# Side-chain substitutions in a minibinder against a carboxymuconolactone decarboxylase family protein

The target is a carboxymuconolactone decarboxylase family protein from unclassified Sorangiineae.

Target sequence: MPIQTGFVVHTAETAPEGSRPFLVGAKEQFGFVPAPMAKMASSPTVLESFLSNLPIFEKSSLSPIEREVVVMAVSVYNGCHYCVPMHTAILKRMDAPEDLINALRDGTRIGNPKLQALAEFTRRVLETRGHTGETALGAFFDAGFNQQSALDVVLGVSVFTLTTYAIRMTDAKLDPAFEAFKWTPVSGR

Starting minibinder sequence: MKTLKELLEEFFKEYPMLAFFLFFFYPKDGEDIEKVVKVIKKNKDFFKKYYLDDQKEFLEFVFEEQ

Predicted structure:
């Protein structure tokens, strides 16, 4: 008998008891359960951690646009087919410049030097698993960031590695609301 | 004196991820403000815990509208 490896798409009615309040709330607010939440709901602690970490990261020292640069850098690096479209939608609602959005999605150079330095440092943290080195740290500080910002980037990496790993592992399907921003990871990611 | 709409727009400008995640397609032109207020009132402890410090005027306005 083959082993079943697919993750359940939960509803409020099928989910473990600890996940139900979050799914009921989502259905009342949106009219449906977003696919990432439906998939994460098999683990009440993963779902709670995901929902709790968002406000903590948004209260970091990074500005709203800087937080989205970090998230997009993580999402593109980890190849998250859901996160990149969703955060594209957020950036568009923020009226972010189209060239910034495209550079983030494509992994190409960002015109704004401070935002480029932030994206580079975020990628450096991911590539080295935190062992960034003095040169990368120095360049980040020279761009106008500080030790608090560096640790807030680590916070963003942590929150969105959890998010992107969970979404990719469970193969949460892109919700129709984000289809216009559909994004395919680079081959081998 | 700022209106509820103006305070809400300032809140969403500062916290666009939360606004988008909690409300999915939050109103851009002020539509469905009553829906947004209802969600905030239903989740009072969450908003007090994370946002009362820097959004006091906004949250007190929302919580006082019974």
């Amino acid at each position: 008998m083959p082993i079943q490896t697919g993750f359940v798409v939960h509803t409020a009615e099928t989910a473990p008891e600890g996940s139900r309040p979050f799914l009921v709330g989502a259905k009342e607010q949106f009219g449906f359960v977003p696919a990432p939440m439906a998939k994460m709901a098999s683990s009440p602690t993963v779902l709670e951690s995901f929902l709790s970490n968002l406000p903590i990261f948004e209260k970091s020292s990074l500005s709203p646009i800087e937080r989205e640069v970090v998230v997009m850098a993580v999402s593109v690096y980890n190849g998250c087919h859901y996160c990149v479209p969703m955060h594209t939608a957020i950036l568009k609602r923020m009226d972010a410049p189209e060239d910034l959005i495209n550079a983030l999605r494509d992994g190409t150079r960002i015109g704004n030097p401070k935002l480029q330095a932030l994206a580079e440092f975020t990628r450096r943290v991911l590539e080295t698993r935190g062992h960034t080195g003095e040169t990368a740290l120095g360049a980040f500080f020279d761009a106008g960031f500080n030790q608090q910002s560096a640790l807030d980037v680590v916070l963003g990496v942590s929150v969105f590695t959890l998010t992107t790993y969970a979404i990719r592992m469970t193969d949460a399907k892109l919700d129709p609301a984000f289809e216009a921003f559909k994004w395919t990871p680079v081959s081998g990611r | 004196m700022k209106t509820l709409k103006e305070l809400l727009e300032e809140f969403f400008k500062e916290y666009p991820m939360l606004a988008f995640f909690l409300f999915f397609f939050y109103p851009k032109d002020g539509e469905d403000i009553e829906k947004v207020v209802k969600v905030i009132k239903k989740n009072k402890d969450f908003f007090k815990k994370y946002y009362l410090d820097d959004q006091k005027e906004f949250l007190e306005f929302v919580f006082e509208e019974q």

All structures and binding effects here are model predictions, and none is an experimental finding.

## Trial 1: P16T and F21R

In our computational screen, P16T with F21R was predicted to weaken binding, so the starting design stayed.

Both positions lay in the binder's second helix. Pro16 had rested against target Pro64 and Met94; threonine kept Met94 and made a backbone hydrogen bond to Glu58. Binder Phe21 had touched target Leu54 and Met86, whereas arginine lay against Leu51 instead. Binder Met17 also lost target Arg67 and Glu68. A charge among greasy side chains was a plausible cost, but either substitution could have been responsible.

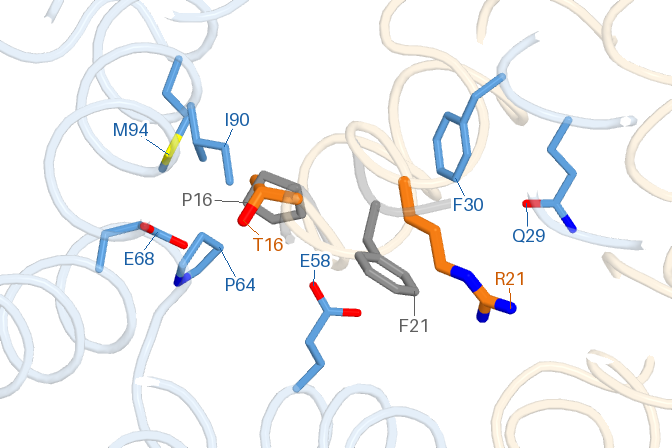
P16T and F21R near target Glu58, Pro64, Ile90 and Met94, with old side chains in gray, new ones in orange and target residues in blue. Each close-up shows one of several predicted models, with close polar atoms joined by dashes; the discussion ignores those that don't recur across predictions.

## Trial 2: M17A and K42R

The M17A and K42R substitutions together reduced predicted affinity for the target and were dropped.

Binder Met17 had reached in among target Phe57, Glu58, Arg67, Glu68 and His87. Alanine kept only the backbone hydrogen bond to Glu58, presumably leaving that pocket empty. In the binder's third helix, Lys42 had formed a salt bridge with target Glu28, while arginine, despite its matching charge, only grazed Glu28 and Gln29.

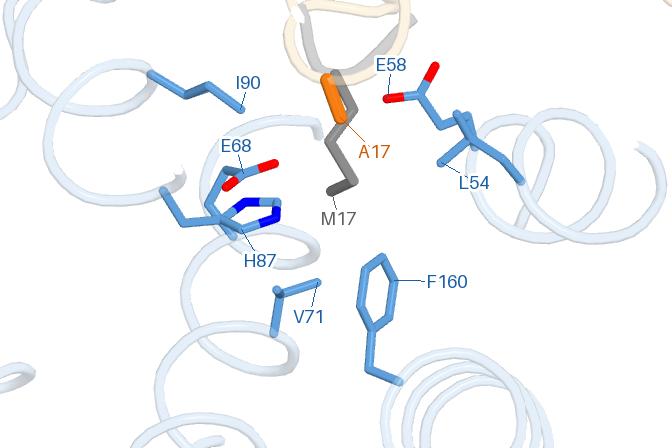
M17A among target Leu54, Glu58, Glu68, Val71, His87 and Phe160.

## Trial 3: L18I and F21L

Here L18I and F21L were examined. Predicted binding was enhanced by the pair, and this became the best design so far.

Binder residue 18 made the same backbone hydrogen bond to target Glu58 with either side chain. Leu21 stayed against target Leu54 and traded Met86 for Leu51, keeping this patch hydrophobic. Binder Phe24 also picked up target Pro34. The fit may have improved subtly, but this trial alone could not assign the credit.

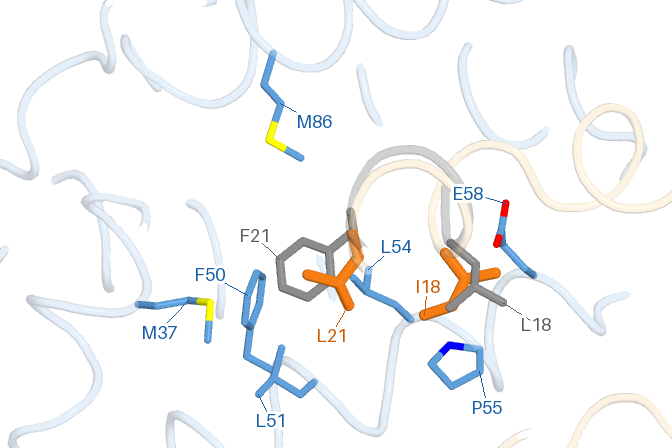
L18I and F21L with target Leu51, Leu54, Pro55, Glu58 and Met86.

## Trial 4: K13E and P16D

What was modeled in this case was K13E with P16D, which appeared to impair binding severely. Neither was kept.

Lys13, in the binder's first helix, had only brushed target Pro64, while binder Pro16 had nestled against target Pro64, Ile90 and Met94. The variant could not be placed reliably on the target, so its contacts were unknown. One possible reason was that aspartate put a negative charge on a nonpolar patch near target Glu58 and Glu68, with the charge reversal at 13 perhaps adding repulsion.

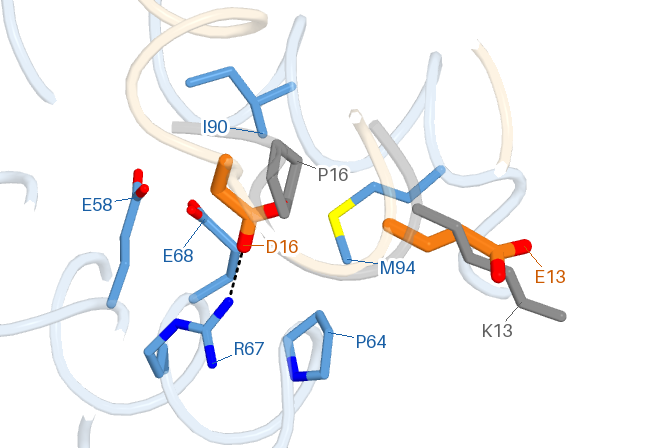
K13E and P16D near target Glu58, Pro64, Glu68, Ile90 and Met94.

## Trial 5: F46E

The F46E variant was assessed here, and its predicted binding was far weaker than that of the best design so far. It was discarded.

Phe46, in the binder's third helix, had lain against target Pro55, the kind of ring-on-ring contact that suits proline. With glutamate, no trustworthy binding arrangement emerged. The damage seemed large for such a small contact, so the phenylalanine may also have supported the binder's own fold.

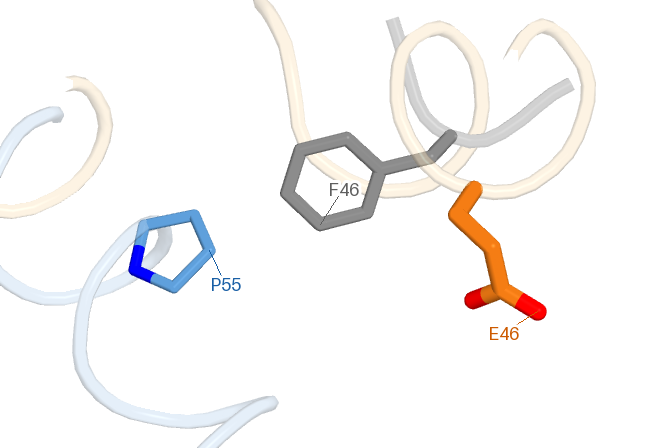
F46E beside target Pro55.

## Trial 6: F24G and K48L

In our computational screen, F24G with K48L was predicted to leave binding about unchanged, and the pair was not adopted.

Phe24, in the loop after the binder's second helix, had touched target Phe30, Phe32, Pro34, Ala177 and Phe178. Glycine left only a glancing contact with Phe30. Binder residue 48, in the third helix, had no steady partner as lysine or leucine. The contacts did not explain why losing so much aromatic packing cost so little.

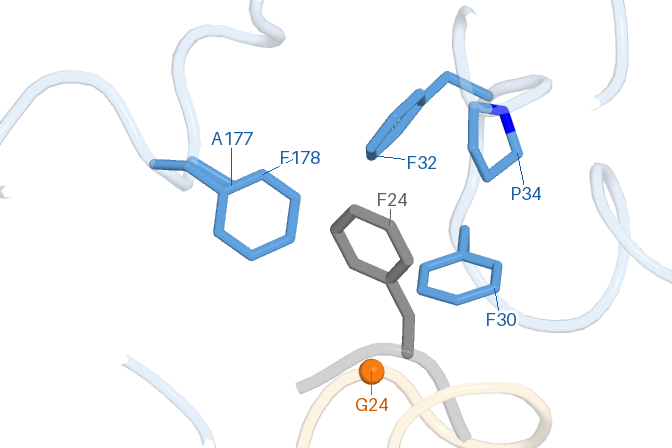
F24G with target Phe30, Phe32, Pro34, Ala177 and Phe178.

## Trial 7: M17F

The M17F substitution reduced modeled affinity for the target, so methionine was retained.

In the best design so far, binder Met17 extended to target Phe57, Glu58, Arg67, Glu68, Val71, His87 and Phe160. Phenylalanine kept the backbone hydrogen bond and the contacts with Glu58 and His87, but otherwise settled against Leu54, Met86 and Ile90. The salt bridge from binder Glu14 to target Arg67 also disappeared. The rigid ring probably could not follow the path of a slender, flexible methionine, so hydrophobicity alone was not enough.

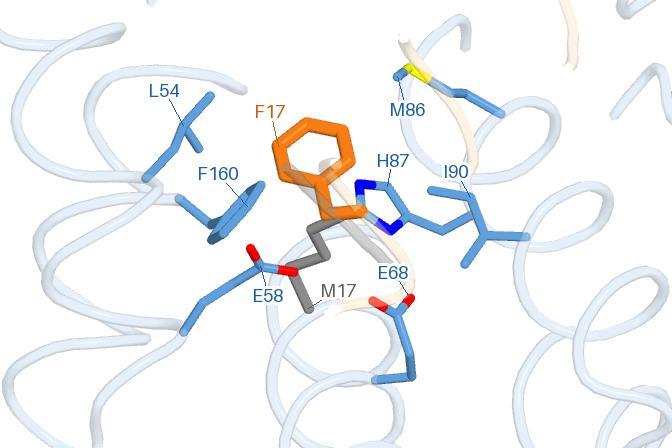
M17F among target Leu54, Glu58, Met86, His87, Ile90 and Phe160.

## Trial 8: F12L and F24E

Here F12L and F24E were examined. Predicted binding was diminished by them, and both were set aside.

Binder residue 12, in the first helix, made no lasting target contact before or after. Glu24 kept only target Phe30 from the patch that Phe24 had covered. Since glycine had been tolerated there in trial 6, lost packing was an unlikely explanation by itself. A carboxylate beside aromatic rings may have been worse than no side chain, though an indirect effect of F12L remained possible.

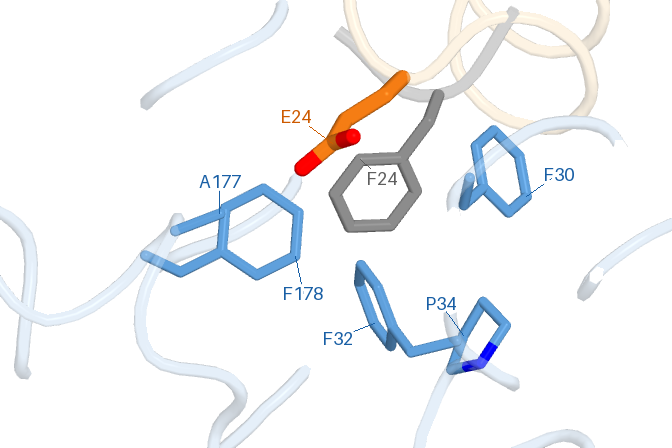
F24E against target Phe30, Phe32, Pro34, Ala177 and Phe178.

## Trial 9: L22V and D54E

What was modeled in this case was L22V with D54E, which appeared to impair binding and was not carried forward.

Residue 22, in the binder's second helix, skimmed target Gln29 and Phe30 as either leucine or valine. Binder loop residue Asp54 had formed a salt bridge with target Lys59, but the longer glutamate hardly reached it, and binder Asp53 lost its own bridge to that lysine. New contacts elsewhere, including binder Phe20 with target Arg93, did not compensate. Disrupted charge pairing was the most visible candidate, although valine also suits helices less well than leucine.

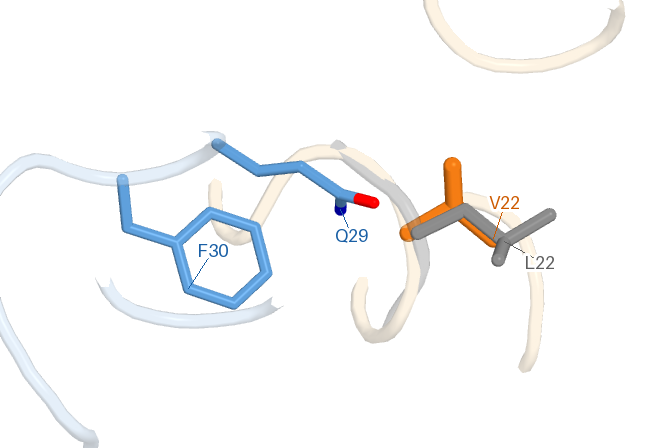
L22V next to target Gln29 and Phe30.

## Trial 10: F24G

The variant carrying only F24G was assessed here, and its predicted binding was on par with that of the best design so far. Phe24 stayed.

Glycine again gave up the target's hydrophobic patch apart from a light touch on Phe30, while binder Phe25 gained a contact with target Arg93. The result suggested that K48L had not been hiding a penalty in trial 6, and that the ring at 24 was dispensable.

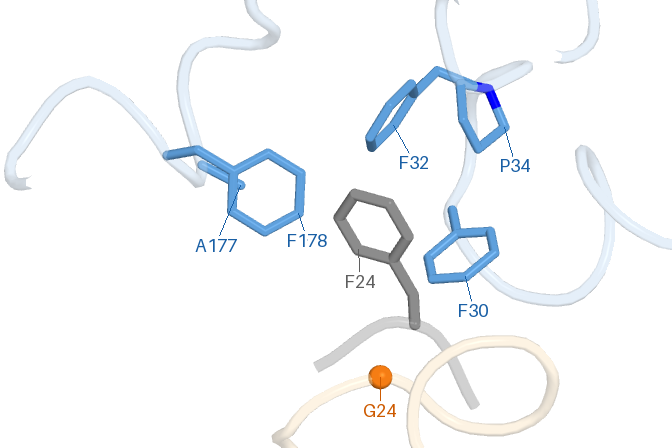
F24G alone, with target Phe30, Phe32, Pro34, Ala177 and Phe178.

## Trial 11: M17T and F24G

In our computational screen, M17T with F24G was predicted to weaken binding, and the pair was dropped.

Binder Thr17 kept the backbone hydrogen bond to target Glu58, added a hydrogen bond to Glu68, and touched His87 and Ile90. It fell short of target Val71 and Phe160, among others that methionine had reached. Binder Gly24 again just grazed target Phe30. Because F24G alone had been neutral, M17T was the likely cause: the new polar bond apparently could not replace a filled pocket.

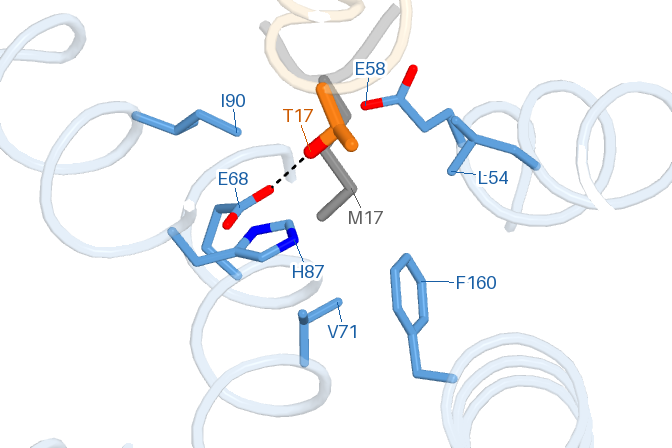
M17T among target Glu58, Glu68, Val71, His87, Ile90 and Phe160.

## Trial 12: F24M

The F24M substitution was roughly neutral with respect to predicted affinity and was not taken up.

Binder Met24 kept target Phe30, Pro34 and Phe178 but lost Phe32 and Ala177, and binder Phe25 took over the Ala177 contact. Methionine suited this nonpolar surface, but with glycine doing equally well, the amount of packing here seemed to matter little.

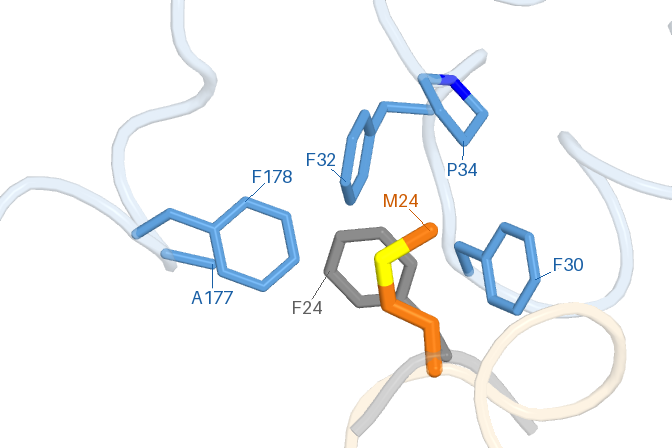
F24M against target Phe30, Phe32, Pro34, Ala177 and Phe178.

## Trial 13: L21F

Here L21F was examined. Predicted binding was essentially unaffected by it, so Leu21 remained.

Leucine had touched target Leu51 and Leu54, while the restored phenylalanine met Phe50, Leu54 and Met86. Binder Phe24 lost target Pro34. Either hydrophobic residue seemed acceptable at 21. As this undid half of trial 3 without a clear cost, it pointed to L18I as the likelier source of that gain, although the contacts at 18 had not shown why.

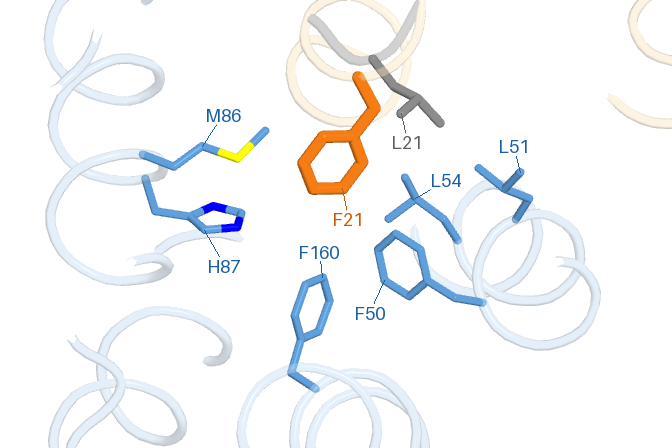
L21F with target Phe50, Leu51, Leu54 and Met86.

## Trial 14: L22F and F25P

What was modeled in this case was L22F with F25P, which appeared to enhance binding. The variant became the best design so far.

Binder Phe22 only brushed target Gln29, much as leucine had, and binder loop residue 25 had no steady target partner before or after. The larger shifts came elsewhere. Binder Ile18 gained target Leu54 and Pro55, and Leu21 exchanged target Leu51 for Phe30, while binder Met17 lost target Phe57 and Phe24 lost Pro34. Proline may have stiffened the loop, or the new ring may have reseated the helix; the two effects were not separated.

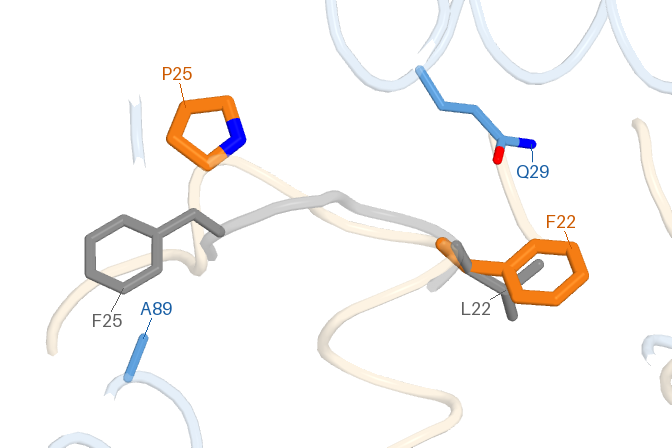
L22F and F25P with target Gln29 and Ala89.

## Trial 15: F12E

The F12E variant was assessed here, and its predicted binding was stronger than that of the best design so far. It was kept.

Binder Phe12 had made no steady target contact, whereas glutamate formed a salt bridge with target Arg93. Binder Tyr15 also gained a hydrogen bond to target Lys59, and Phe22 a backbone hydrogen bond to Gln29, while binder Leu21 lost target Phe30 and Tyr51 lost Pro55. The new charge pair probably drove the gain, offering something that neither phenylalanine nor the leucine of trial 8 could.

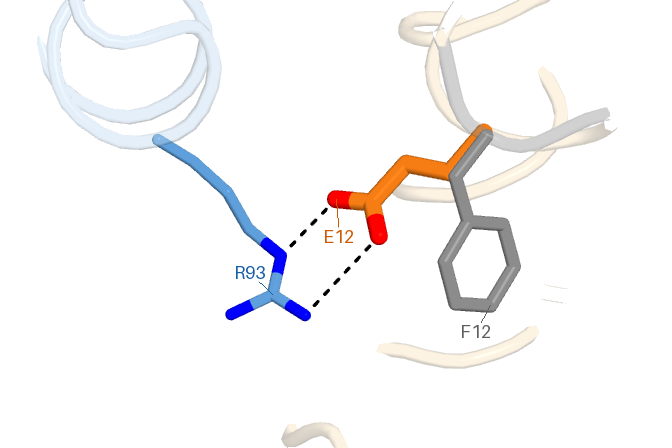
F12E beside target Arg93.

## The final design and what the target wants

The best design overall carried F12E, L18I, F21L, L22F and F25P. It was predicted to bind far better than the starting design, with a confidently modeled interface.

Final sequence: MKTLKELLEEFEKEYPMIAFLFFFPYPKDGEDIEKVVKVIKKNKDFFKKYYLDDQKEFLEFVFEEQ

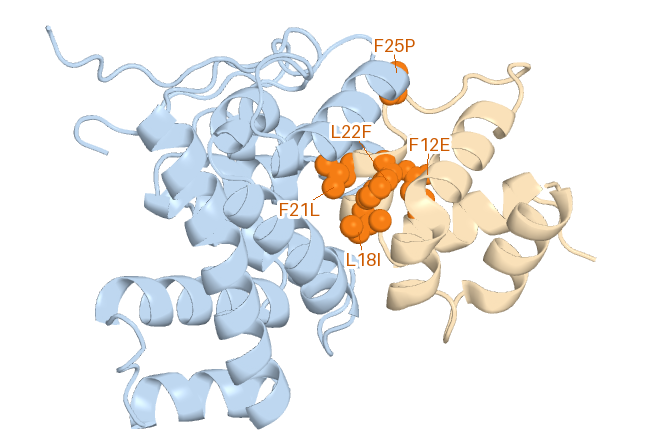
The final complex, with the target in pale blue, the binder in pale orange and the side chains that differ from the start as orange spheres.

The predictions favored a long, flexible hydrophobic side chain at binder position 17, reaching toward target Val71, His87 and Phe160. Variants with alanine, threonine or phenylalanine there all did worse than methionine. Around it, they favored Pro16 against target Pro64 and Met94, Ile18 against Leu54 and Pro55, and an aromatic residue at 46 over Pro55. Binder positions 17 and 18 also anchored the helix through backbone hydrogen bonds to target Glu58. Binder Tyr15, Phe20 and Tyr50 contributed further packing but were never varied.

Position 21 accepted leucine or phenylalanine, and position 24 accepted phenylalanine, methionine or glycine. Phe22 and Pro25 were favored as a pair, apparently through indirect effects.

Charges were favored where they had a partner: binder Glu12 with target Arg93, Glu14 with Arg67, Lys42 with Glu28, and Asp53 and Asp54 with Lys59. Reach may matter too, since the longer replacements at 42 and 54 lost their salt bridges. The main thing to avoid was a charge facing the target's nonpolar patches. Every variant with one at binder position 16, 21, 24 or 46 was predicted to bind less well, though only F46E was tested alone.